Q: The target is the bifunctional (p)ppGpp synthase/hydrolase RelA from Nitrososphaeria.

Target sequence: MYKDNDNKNNFIKTGFPKLLKPFEKSMHEVEKISKAFGLALRIHSNMTRKYQYDKVEPQINHSLRVALIVNEEMNVDDADLVCSALLHDISIKQEISKETKEYIKNELGEKTLNIVSFFNKYSNQEHSNTKNEEQKIERQFSRIKQSDSSVKNIILAERLDELRSLKYSRRKDKITRIKEETQKYFIPLAETTNEKILLKLVIALYELK

Starting minibinder sequence: GPNTPPDQLSPEEQAHFLHLVAIAIEILQKAFVELAREDAKAKAAGLSPEERERILRKIFRKALDEIREEFAQ

A model of the two together, with the target as the first chain:
């Protein structure tokens, strides 16, 4: 592969090595994170989402940003959480296959499988025919309150990326709803989970118009 | 406006990044073998735990630098 940059892929080229650097004391952890990234990349290969200015980007960029938030911005120095953050959205279109669950268990460990499975149940519940967004978030939050801090950290990191992704968006109804949900549900959760993410969420809310 | 195709990774871009991840894993696996061999040599030579750690950290940093360089290309 030549060194010529493709601007749409610059984030992957810098973000993945950046994700590995904090784990330089444990090659086993770096290998696990690399395998998790490869799995996320394979599953999300055909998927996109919107980011700032309503620009379309590859889905894997979101996965990578959430992992970077957990490790670098929240100072959660846990390779299993980084792997779980990379994989948190792999069930966005469908349930995680038996083969993928076995791969996660065998290559990434039981802790990662348990956390990713929480998001699988979460995503399946979101595919119900419920059209009321308030009912969806309330059901979500009922499950989140019973989860451990690992799940809560990833959920808070995901919400921070969602707020950032809406910066300069024209989707004003979505911005209003997401800001209200964050204030009502996610700010109180952050207050009891992680002080660094709380500050980041407040800043992101203030900056989101 | 003009009809714009989705901004997904092309099959060639996907294959490229998956190949880079495979190379990263290979670099790490080779570094594991080197670490085990060099630690055994340093231990047999009577090096202190601190001296052994410095040798092992150099090998690991080199592996991470190689991964970074592969992705930068």
């Amino acid at each position: 592969m030549y060194k010529d940059n493709d601007n749409k892929n610059n984030f992957i080229k810098t973000g993945f090595p950046k994700l590995l650097k904090p784990f330089e004391k444990s090659m086993h952890e770096v290998e696990k994170i690399s395998k998790a990234f490869g799995l996320a990349l394979r599953i999300h290969s055909n998927m996109t989402r919107k980011y700032q200015y309503d620009k379309v980007e590859p889905q894997i960029n979101h996965s990578l940003r959430v992992a970077l938030i957990v490790n670098e911005e929240m100072n959660v120095d846990d390779a299993d959480l980084v792997c779980s953050a990379l994989l948190h959205d792999i069930s966005i279109k469908q349930e995680i296959s038996k083969e993928t669950k076995e791969y996660i268990k065998n290559e990434l460990g039981e802790k990662t499988l348990n956390i990713v499975s929480f998001f699988n149940k979460y995503s399946n519940q979101e595919h119900s025919n419920t059209k009321n967004e308030e009912q969806k978030i309330e059901r979500q939050f009922s499950r989140i309150k019973q989860s451990d801090s690992s799940v809560k950290n990833i959920i808070l990191a995901e919400r921070l990326d969602e707020l950032r992704s809406l910066k300069y968006s024209r989707r004003k109804d979505k911005i209003t709803r997401i800001k209200e949900e964050t204030q009502k549900y996610f700010i109180p959760l952050a207050e009891t989970t992680n002080e660094k993410i709380l500050l980041k969420l407040v800043i992101a809310l203030y900056e989101l118009k | 406006g003009p009809n714009t195709p989705p901004d997904q990774l092309s099959p060639e871009e996907q294959a490229h990044f998956l190949h880079l991840v495979a190379i990263a894993i290979e670099i790490l696996q080779k570094a594991f073998v080197e670490l085990a061999r060099e630690d055994a040599k340093a231990k047999a030579a009577g090096l202190s735990p601190e001296e052994r750690e410095r040798i092992l950290r150099k090998i690991f940093r080199k592996a991470l630098d190689e991964i970074r360089e592969e992705f930068a290309q």

All structures and binding effects here are predicted from modelled interfaces, not measured.

With the starting binder as the template, does F71V send predicted binding up, down, or leave it flat?

A: Far down. In the binder's second helix, F71 rests against target K13, F16 and P17, and the mutant cannot be placed reliably. Valine is probably too short to cover this largely nonpolar patch.

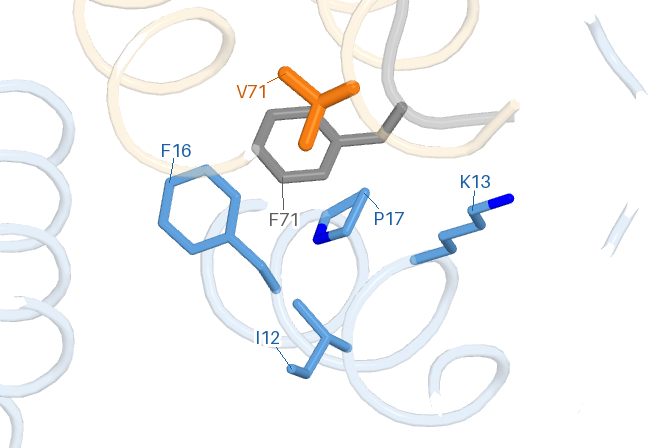
F71V overlaid on the template's pose near target K13, F16 and P17, with the old side chain gray, the new one orange and target residues blue. Dashes in these pictures mark polar contacts in a single prediction; the text follows the consensus of the predictions, so the two can differ.

Q: True or false: L9P would boost predicted affinity.

A: False; it goes down. Binder L9 touches target P58 from a loop, and with proline the binding position becomes uncertain. Proline has less reach and restricts the backbone, either of which could spoil the fit.

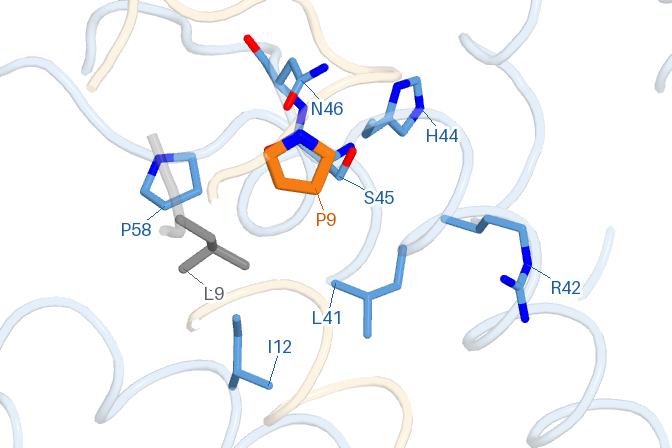
L9P overlaid on the template's pose near target L41, S45 and P58.

Q: Is L64K expected to increase affinity?

A: No; a decrease is expected. L64, in the binder's second helix, lies against target E24 and V30. Lysine might seem a partner for the glutamate, but no dependable complex emerges, suggesting that leucine's nonpolar contact matters more.

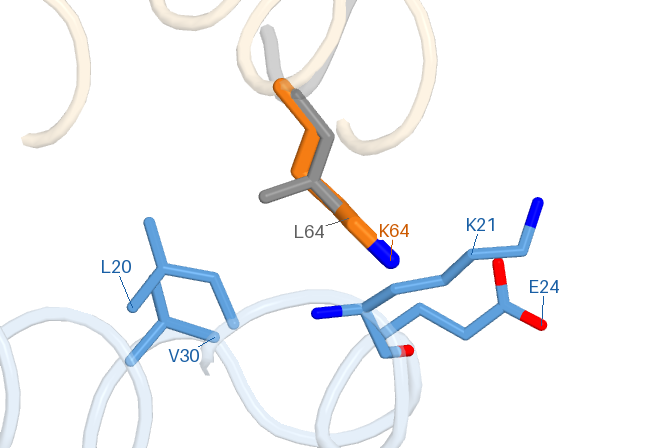
L64K overlaid on the template's pose near target E24 and V30.

Q: Up, down, or flat: what does F71Y do to modelled binding?

A: Down, though less than with valine. Tyrosine keeps a ring to offer target F16 and P17, yet this mutant's placement is also doubtful. The patch may suit a large ring while tolerating a polar hydroxyl poorly.

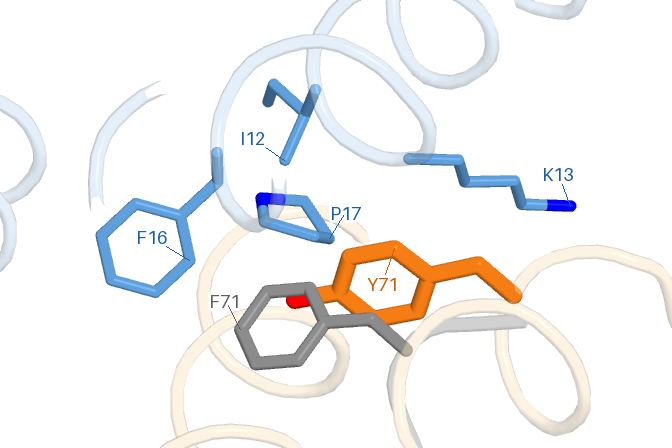
F71Y beside target K13, F16 and P17.

Q: True or false: E13R would raise computed affinity.

A: False; it falls. E13, in the binder's first helix, forms a salt bridge with target K8 and a hydrogen bond with target N9, although it lies near the target's acidic D6. Arginine leaves the docking unresolved, plausibly because it sets a positive charge against that lysine.

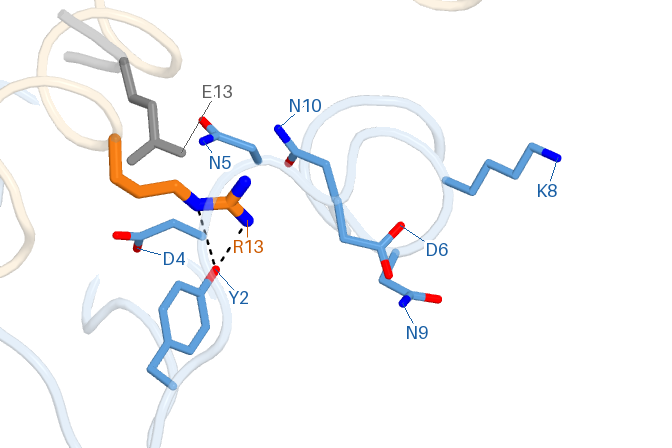
E13R beside target D6, K8 and N9.

Q: Is L9W expected to strengthen binding?

A: No; weaker binding is expected. The leucine's contact with target P58 gives way to an uncertain arrangement. With both proline and bulky tryptophan faring worse, the site seems to prefer leucine's size and shape.

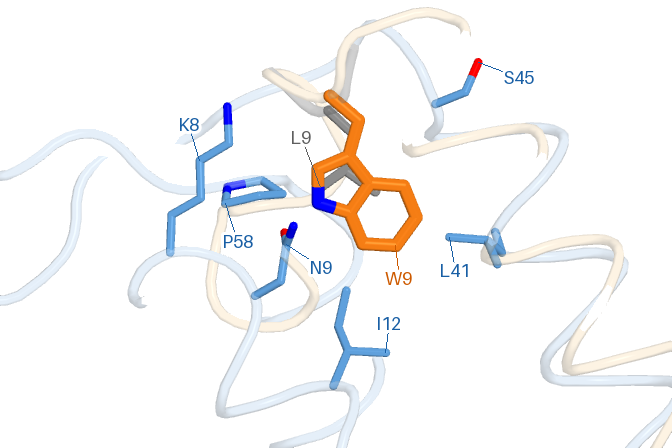
L9W overlaid on the template's pose near target I12, L41 and P58.

Q: Up, down, or flat: where does F60R take predicted binding?

A: Far up, and this mutant becomes the template. In the binder's second helix, F60 contacts target E24, K25, S26, M27 and V30. Arginine keeps target K25 and M27, while binder L64 gains contact with target M27. A long, positively charged side chain probably suits this polar loop, with its glutamate, better than a ring does.

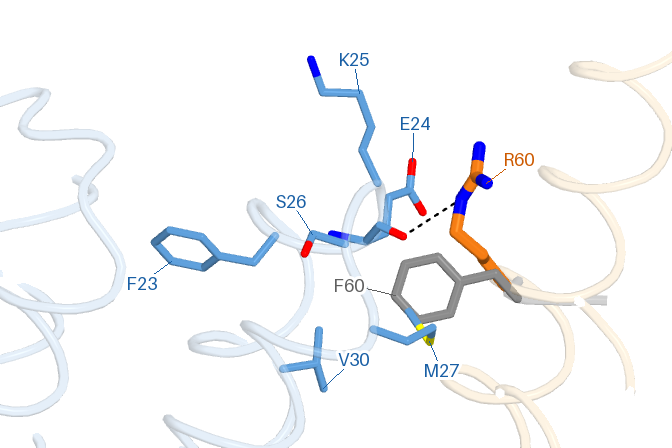
F60R beside target E24, K25 and M27.

Q: True or false: R68A would improve modelled affinity.

A: False; it stays level, so the template keeps R68. Either side chain reaches target P17 from the second helix, suggesting that arginine's charged tip adds little. A like-charge approach between binder R61 and target K21 disappears without evident benefit.

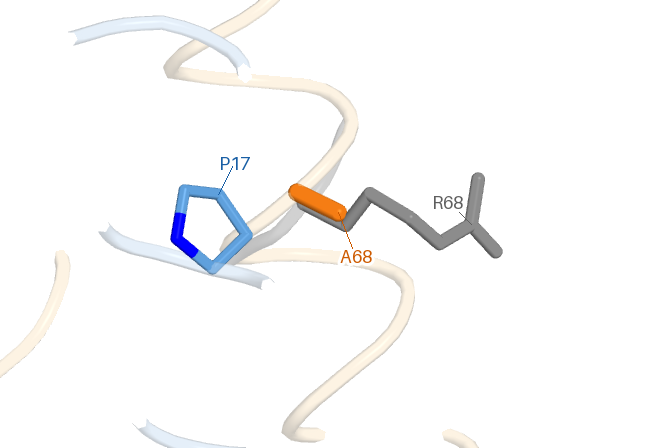
R68A beside target P17.

Q: Is D7G expected to increase affinity?

A: Yes, an increase is expected, and the replacement joins the template. In the binder's loop, D7 only grazes target K8, while glycine brushes target T48, V56, E57 and P58. Such faint contacts explain little, though glycine may let the loop settle more comfortably.

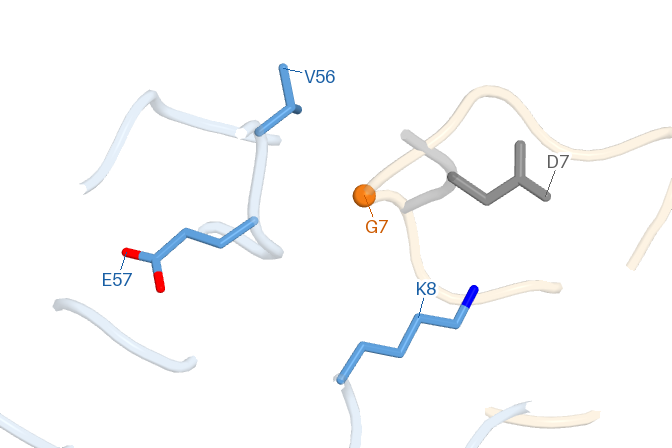
D7G near target K8, V56 and E57.

Q: Up, down, or flat: how does F32W affect computed binding?

A: Flat, and the template stands. F32, in the binder's first helix, meets target M27 and H28, whereas tryptophan finds no lasting contact. Binder I25 gains target E31 and binder A31 gains target M27, but binder L64 loses target M27 and V30. These shifts may cancel out.

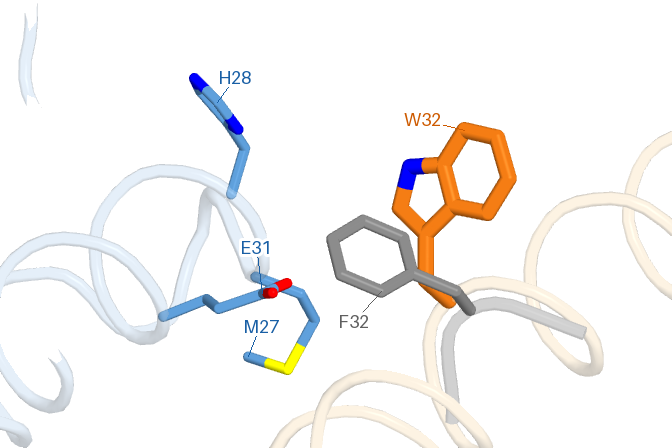
F32W near target M27, H28 and E31.

Q: True or false: G7I would boost predicted affinity.

A: False; it goes down. Isoleucine sits against target V56, which glycine only skims, so firmer contact does not ensure a better result. The loop may need glycine's flexibility or small size.

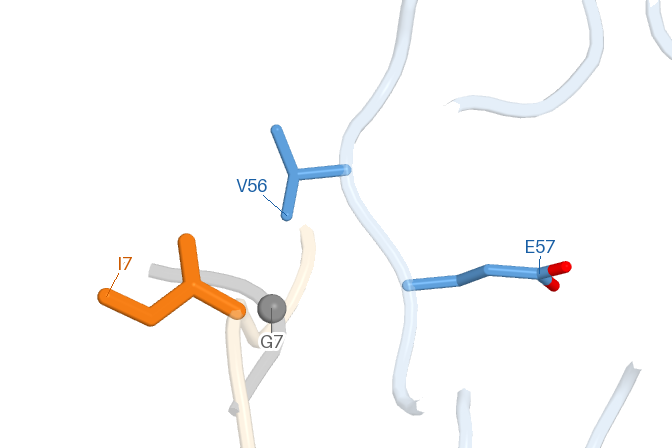
G7I beside target V56 and E57.

Q: Is H19R expected to tighten binding?

A: No; no change is expected, and the template keeps H19. Neither side chain at this first-helix position engages the target consistently, which probably explains the indifference.

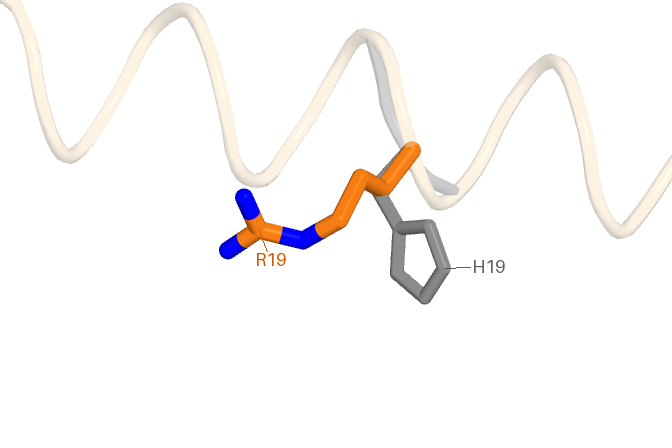
H19R, with no target residue close enough to draw.

Q: Up, down, or flat: what is predicted for binding with F32M?

A: Up, making this mutant the template. Methionine retains phenylalanine's contacts with target M27 and H28 and adds target E31, while binder I25 picks up target S34. A flexible chain may follow this surface better than either aromatic side chain.

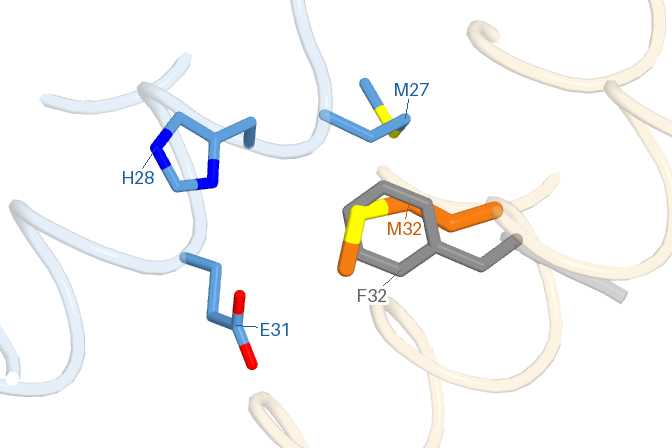
F32M beside target M27, H28 and E31.

Q: True or false: A31L would raise modelled affinity.

A: False; it drops. Both side chains touch target M27 from the first helix. Elsewhere, binder F17 gains target N10, and binder R61 forms a salt bridge with target E24. However, binder Q8 loses its backbone hydrogen bond to target K8, and binder E13 loses its bonds to target K8 and N9. The added bulk may shift the binder enough to break those distant links.

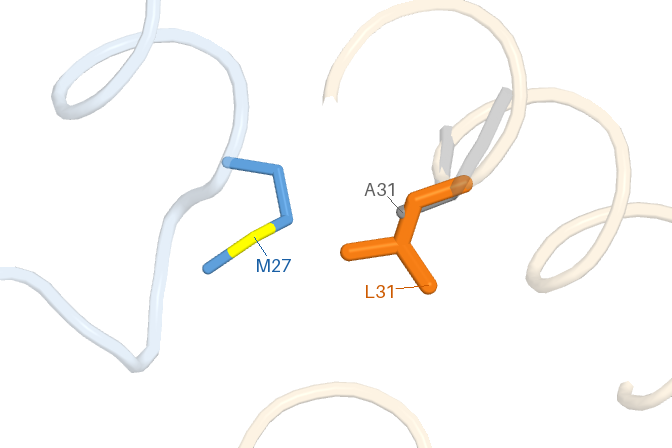
A31L beside target M27.

Q: Is F17I expected to increase affinity?

A: No; about the same affinity is expected, so the template keeps F17. From the first helix, the ring contacts target N9, I12 and K13. Isoleucine meets target I12 and L41, while binder V21 loses target G38. One nonpolar fit apparently substitutes for another.

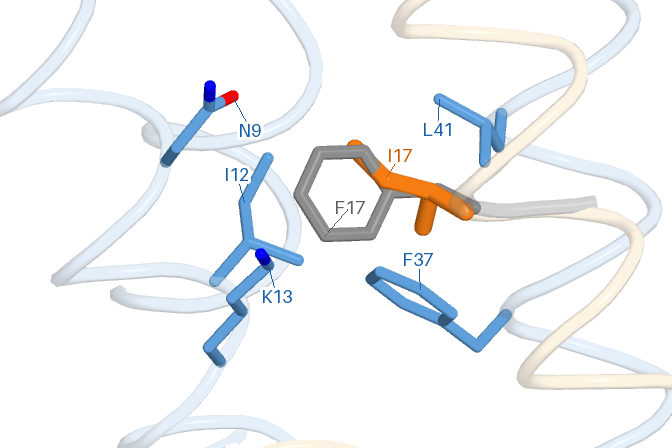
F17I among target N9, I12, K13 and L41.

Q: Up, down, or flat: how does E13N affect predicted binding?

A: Flat, so the template retains E13. Asparagine trades the bonds to target K8 and N9 for a hydrogen bond to the backbone of target D6, and binder Q8 loses its backbone bond to target K8. The salt bridge thus looks dispensable, and arginine's trouble may lie in its charge or bulk.

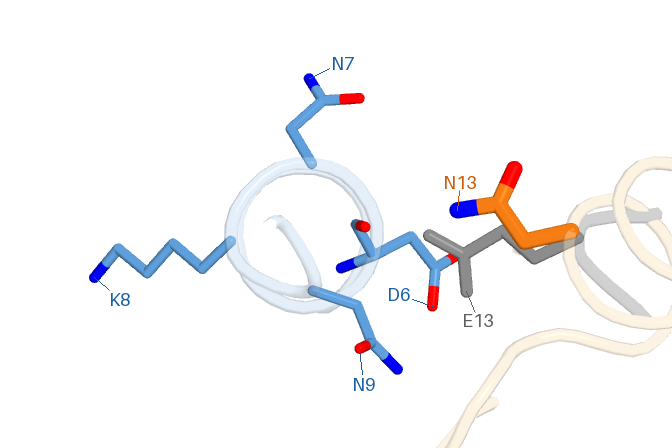
E13N beside target D6, K8 and N9.

Q: Which design ranks best overall?

A: The one combining D7G, F32M and F60R. It is predicted to bind far better than the start, with a confidently modelled interface.

Its sequence: GPNTPPGQLSPEEQAHFLHLVAIAIEILQKAMVELAREDAKAKAAGLSPEERERILRKIRRKALDEIREEFAQ

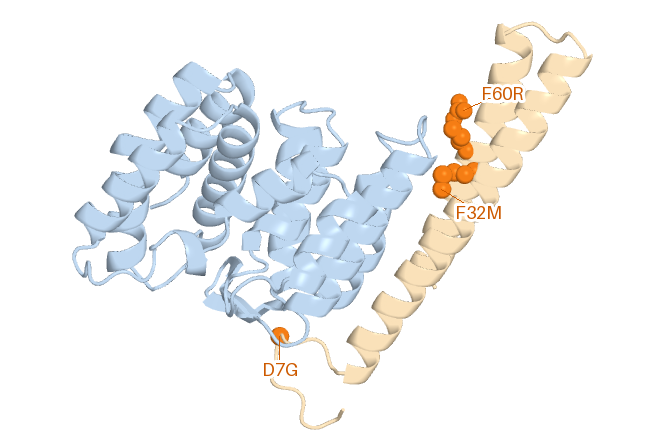
The whole final complex, with the target pale blue, the binder pale orange and the replacements D7G, F32M and F60R as orange spheres.

Q: What does this target want from a binder?

A: The predictions favor a mostly nonpolar face on the first helix. Binder F17, L18, V21, I25 and L28 cover a target surface that includes I12, L41, F37, S34 and V30, while binder A31, M32 and L35 gather around target M27. Position 31 does better small, position 32 does best with methionine, and position 17 accepts phenylalanine or isoleucine. Binder Q8, E13 and Q29 add polar links to target K8, N9 and E31, though asparagine also serves at 13. Several of these positions are never varied, so their roles rest on contacts alone.

On the second helix, the predictions favor arginine at 60, which in the final model hydrogen-bonds to the backbone of target E24, along with leucine at 64 and phenylalanine at 71 against target F16 and P17. In the binder's loop, they favor glycine at 7 and leucine at 9. They argue against isoleucine at 7, proline or tryptophan at 9, arginine at 13, leucine at 31, lysine at 64, and tyrosine or especially valine at 71.